The target was a Gcp-like domain-containing protein from the Parcubacteria group.

Target sequence, possibly one domain of the protein: MILCIDTTQKEKLEVRIYDSRREQSDMISVPFFCNESELLLKTIDDILKKNTLQKPQGIIVVKGATGRFSRIRLGVTITNALGFAWDVPVFGILQNEEIESAVHTISESAGFEAPVIPVYDKEPNVI

Starting nanobody, numbered sequentially along the chain: EVQLVESGGGLVQAGGSLRLSCVASGINIRDNMMAWYRQPPGNERDWVATIKKDKTREADSVKGRFTVSRDNAKNTLYLQMNSLEPEDTATYYCWDLSDSIWGQGTLVTVSS

All structures and binding outcomes here were computed, and none was measured.

Round 1 changed the binder's S to G at position 98 and S to Q at position 100, both in CDR3, and the prediction was about level with the start. Both serines had only grazed the target. G98 made a backbone hydrogen bond to target R73, while Q100 lay against R73 and P118 and hydrogen-bonded to Y120. These added contacts brought no clear benefit, so the starting design stayed.

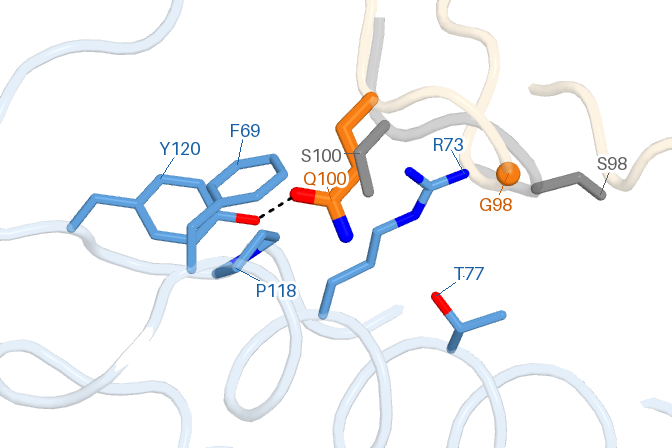
S98G and S100Q with target R73, P118 and Y120, showing old side chains in gray, new ones in orange and target residues in blue. Dashes in these pictures mark polar contacts in a single prediction; the text counts only contacts that most of the models share.

Round 2 tried K to W at position 52 and R to V at position 57, in CDR2, and scored below the start. The variant could not be placed reliably. Both original residues had touched target F84, and R57 had also hydrogen-bonded to its backbone, contacted F112 and formed a salt bridge with D87. Valine can make neither polar interaction, though the bulky tryptophan may have contributed too.

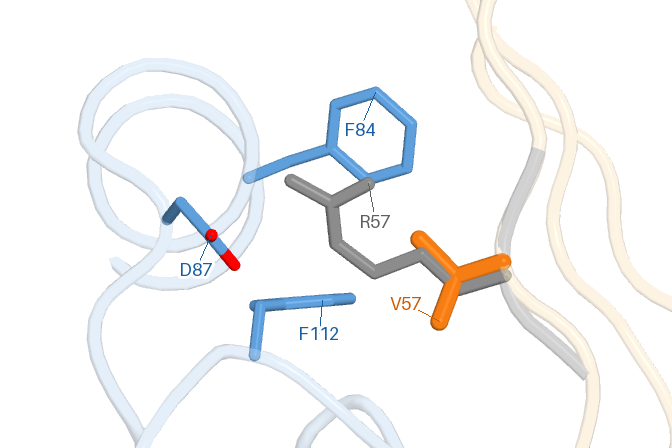
R57V with target F84, D87 and F112.

In round 3, I to S at position 51 and R to E at position 57 gave a large predicted loss against the start, again without a dependable pose. Glutamate would put a negative charge near target D87, where arginine had offered a positive one. Binder I51 had made no consistent target contact, but shrinking it might have loosened CDR2.

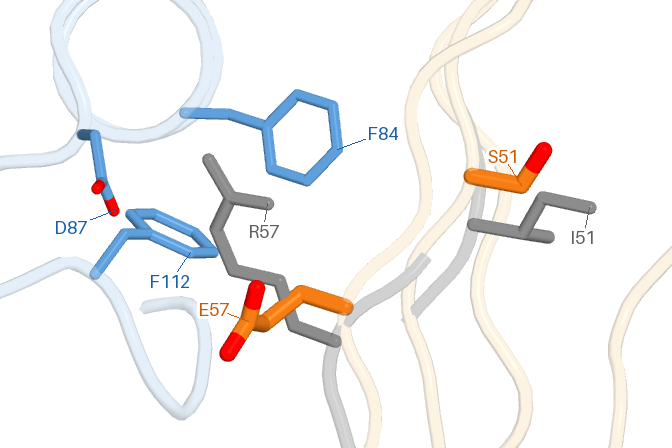
I51S and R57E with target F84, D87 and F112.

Round 4 paired R to K at position 57 with W to L at position 95, in CDR3, and came out far ahead in the prediction. K57 kept the salt bridge to target D87 but gave up arginine's other contacts. W95 had covered target P115, I117 and P118, whereas L95 only brushed I117, and binder L97 lost touch with target N80. Fewer contacts hardly explain a gain, although smaller side chains may have fitted more easily. Both substitutions were carried forward.

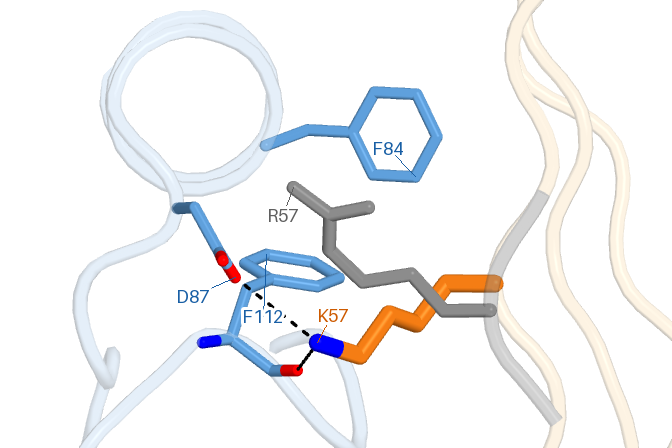
R57K with target F84, D87 and F112.

Round 5 made K to L at position 55, in CDR2, and L to M at position 97, in CDR3, and was predicted to bind far worse than the best design so far. L55 touched target F84 as the lysine had, and M97 added target I117 to leucine's contact with P115. Nothing in these contacts accounted for the drop.

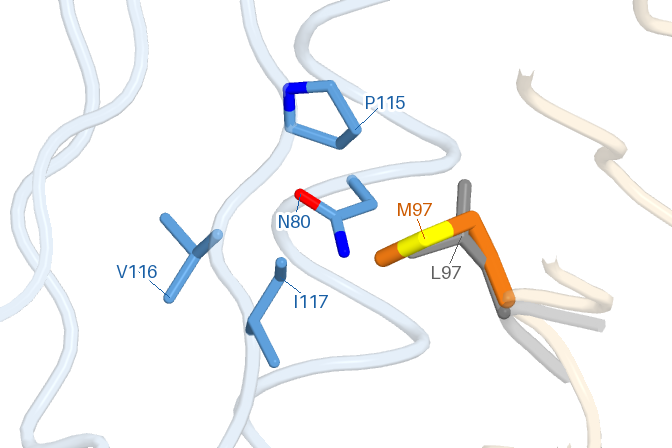
L97M with target N80, P115, V116 and I117.

With K to I at position 52 and L to Y at position 97, round 6 scored far below the best design so far. I52 still met target F84, but Y97 left P115 and only skimmed V116 and P118. The binder shifted, separating its W47 from target P115 and its T50 from F84, while making new contacts elsewhere. The tyrosine may have been a poor fit for leucine's space.

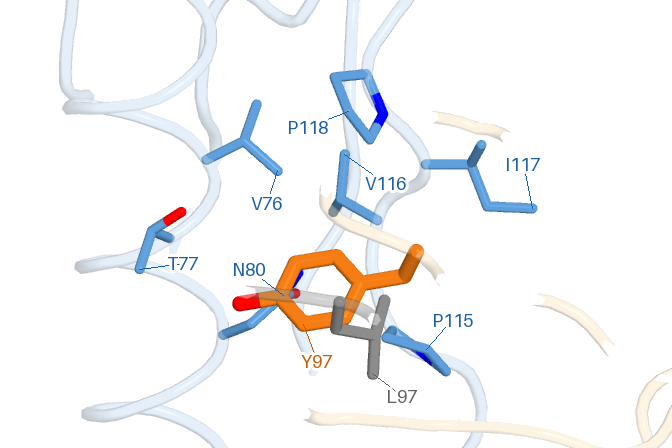
L97Y with target P115, V116, P118 and nearby residues.

Round 7 introduced M to Y at position 33, in CDR1, and S to R at position 98, for a large predicted loss. M33 had rested against target N80 and F84, and Y33 exchanged N80 for A81. R98 gained a backbone hydrogen bond to target Y120 but pressed against the positively charged R73. That repulsion may have hurt, even though binder D99 now formed a salt bridge with R73.

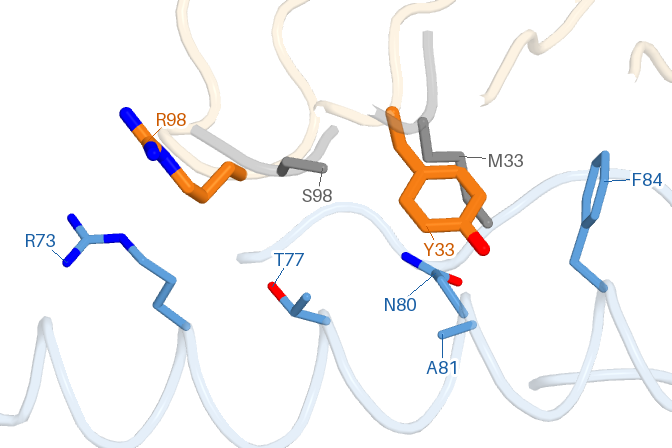
M33Y and S98R with target R73, N80, A81 and F84.

Round 8 took K to L at position 57 and D to Y at position 99, in CDR3, and fell far behind in the prediction. L57 traded the salt bridge with target D87 for nonpolar contact with F84 and F112. Y99, like the aspartate, stayed marginal, just reaching target R73 and P124. The missing charge pair seemed the likelier cause.

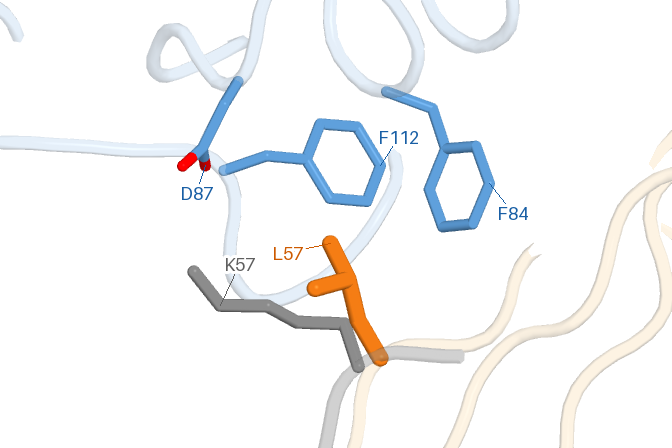
K57L with target F84, D87 and F112.

In round 9, K to N at position 57 and L to F at position 97 were predicted to bind far worse, and no trustworthy pose emerged. Short, neutral asparagine could not replace the salt bridge to target D87, and phenylalanine added bulk where leucine had met target P115. Either could have been responsible.

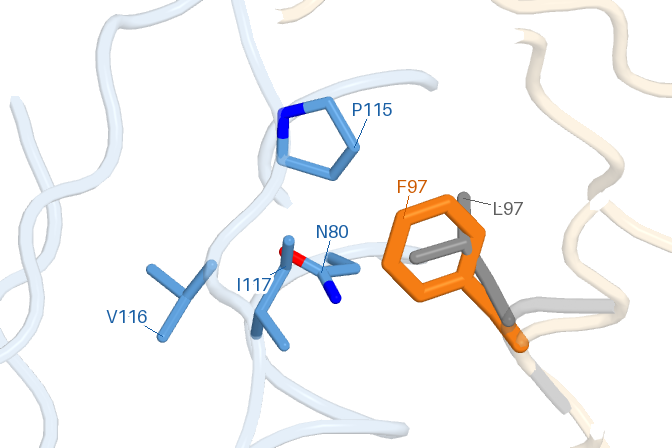
L97F with target N80, P115, V116 and I117.

Round 10 combined T to H at position 50, in CDR2, with S to L at position 98, and scored far below the best design so far. T50 had sat against target F84, and S98 had been at the fringe of R73 and T77. Both replacements were larger, but with the pose uncertain, crowding remained a guess.

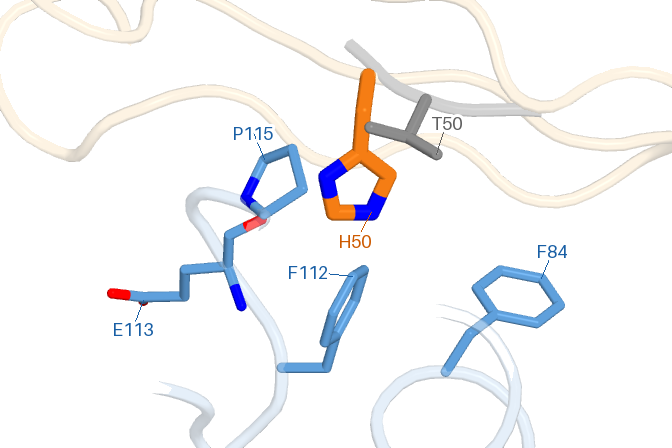
T50H with target F84, F112, E113 and P115.

Round 11 tested T to R at position 50 and S to T at position 100, and came out behind in the prediction. R50 left target F84, reached F112 and P115, and hydrogen-bonded to the backbone of F112 and E113. T100 turned a faint contact with target R73 into a hydrogen bond. However, the binder moved and its K57 lost the salt bridge with target D87, which may have outweighed the new bonds.

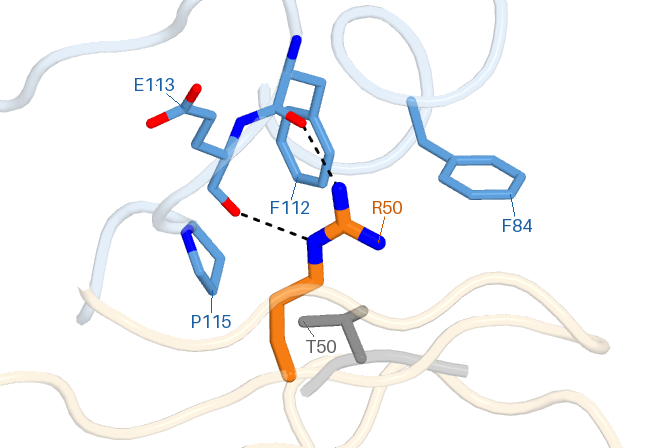
T50R with target F84, F112, E113 and P115.

For round 12, M to R at position 33 and K to R at position 55 produced a large predicted loss and no credible placement. Both original residues had leaned on target F84. A charged group replacing methionine beside that ring was plausibly costly, though its effect could not be separated from that of binder R55.

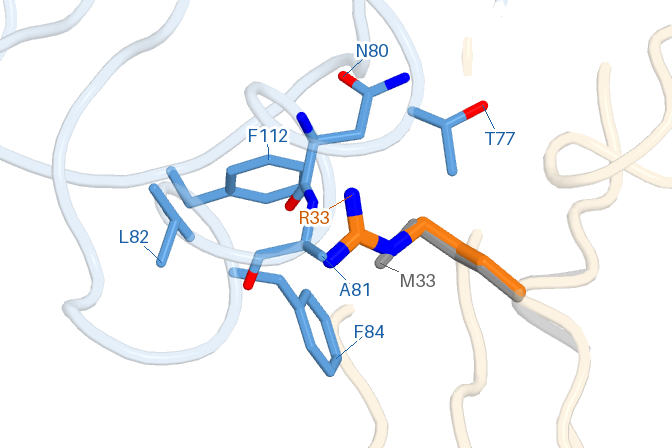
M33R, with the variant laid onto the earlier design's pose, beside target N80, A81 and F84.

Round 13 brought K to Y at position 52 and S to D at position 98, and scored above the best design so far. Y52 kept the contact with target F84 and extended it to A81, a nonpolar patch suited to an aromatic ring. D98 touched target R73 and T77 as lightly as serine had, though its charge may have complemented R73. Binder K57 and L95 also settled against target F112 and I117, respectively, but had done so in losing variants too. Both substitutions were kept.

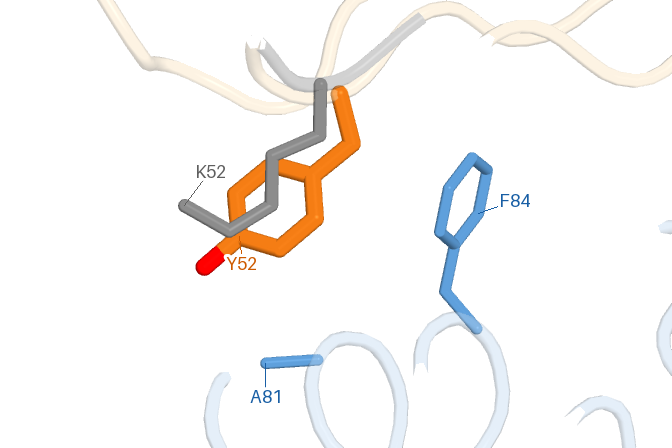
K52Y with target A81 and F84.

Round 14 applied L to F at position 97 and S to R at position 100, and was predicted to bind worse than the round 13 design. F97 spread from target P115 to V116 and I117. R100 went well beyond serine's light contacts, lying along target I117, P118 and Y120, hydrogen-bonding to the P118 backbone and forming a salt bridge with E123. The richer contacts left the loss unexplained.

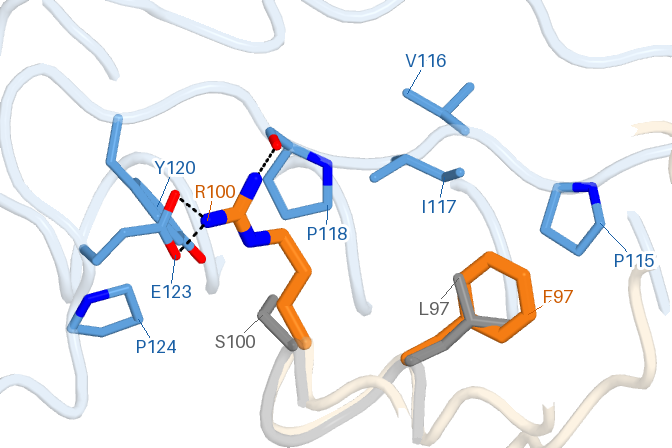
L97F and S100R with target P115, V116, I117, P118, Y120 and E123.

In round 15, L to D at position 97 and D to T at position 99 came out far behind in the prediction. D97 abandoned target P115 and hydrogen-bonded to N80, while T99 remained as peripheral to target R73 as the aspartate had been. Replacing a nonpolar contact with a charge that had no salt-bridge partner was probably unfavorable.

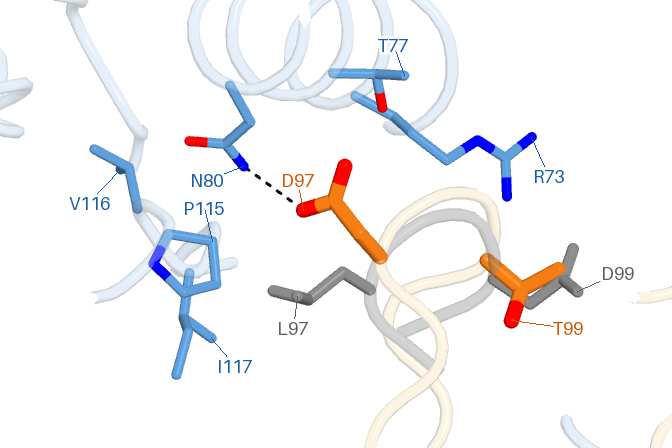
L97D and D99T with target R73, N80 and P115.

Round 16 changed D to N at position 99 and S to F at position 100, and gave a predicted gain over the round 13 design. N99 still only grazed target R73. Where serine had brushed target P118 and Y120, F100 nestled against R73, V76, T77, I117 and P118, although binder K57 lost contact with target F112. Covering that largely nonpolar surface was the likelier source of the gain, and both substitutions were kept.

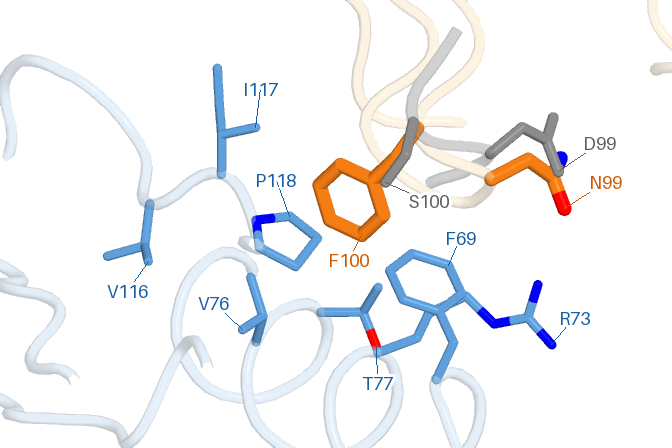
D99N and S100F with target R73, V76, T77, I117 and P118.

The round 16 design was the best overall, with a confidently modelled interface and far better predicted binding than the start. It carried the new residues Y52, K57, L95, D98, N99 and F100.

Final sequence: EVQLVESGGGLVQAGGSLRLSCVASGINIRDNMMAWYRQPPGNERDWVATIYKDKTKEADSVKGRFTVSRDNAKNTLYLQMNSLEPEDTATYYCLDLDNFIWGQGTLVTVSS

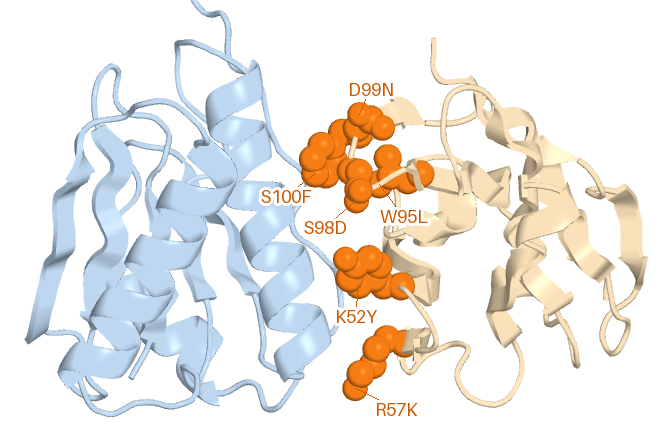
The final complex, with the target in pale blue, the binder in pale orange and side chains that differ from the start as orange spheres.

Because substitutions always came in pairs, the preferences at single positions are inferences. The predictions favor surrounding target F84 with binder M33, T50, Y52 and K55, with lysine at 57 pairing with target D87. Tyrosine suited position 52, whereas tryptophan and isoleucine appeared only in losing pairs. Along target E113 to P118, they favor moderately sized leucines at binder positions 95 and 97, alongside the untested framework residues Y37, W47 and W102. At binder position 100, they favor an aromatic ring spanning target V76, T77, I117 and P118 over the polar residues tried.

The predictions argue against losing the positive charge at binder position 57, adding one at 98 near target R73, enlarging binder M33 or T50, or replacing L97, since every such variant fell behind. Extra contacts and hydrogen bonds alone were a poor guide to predicted binding on this target.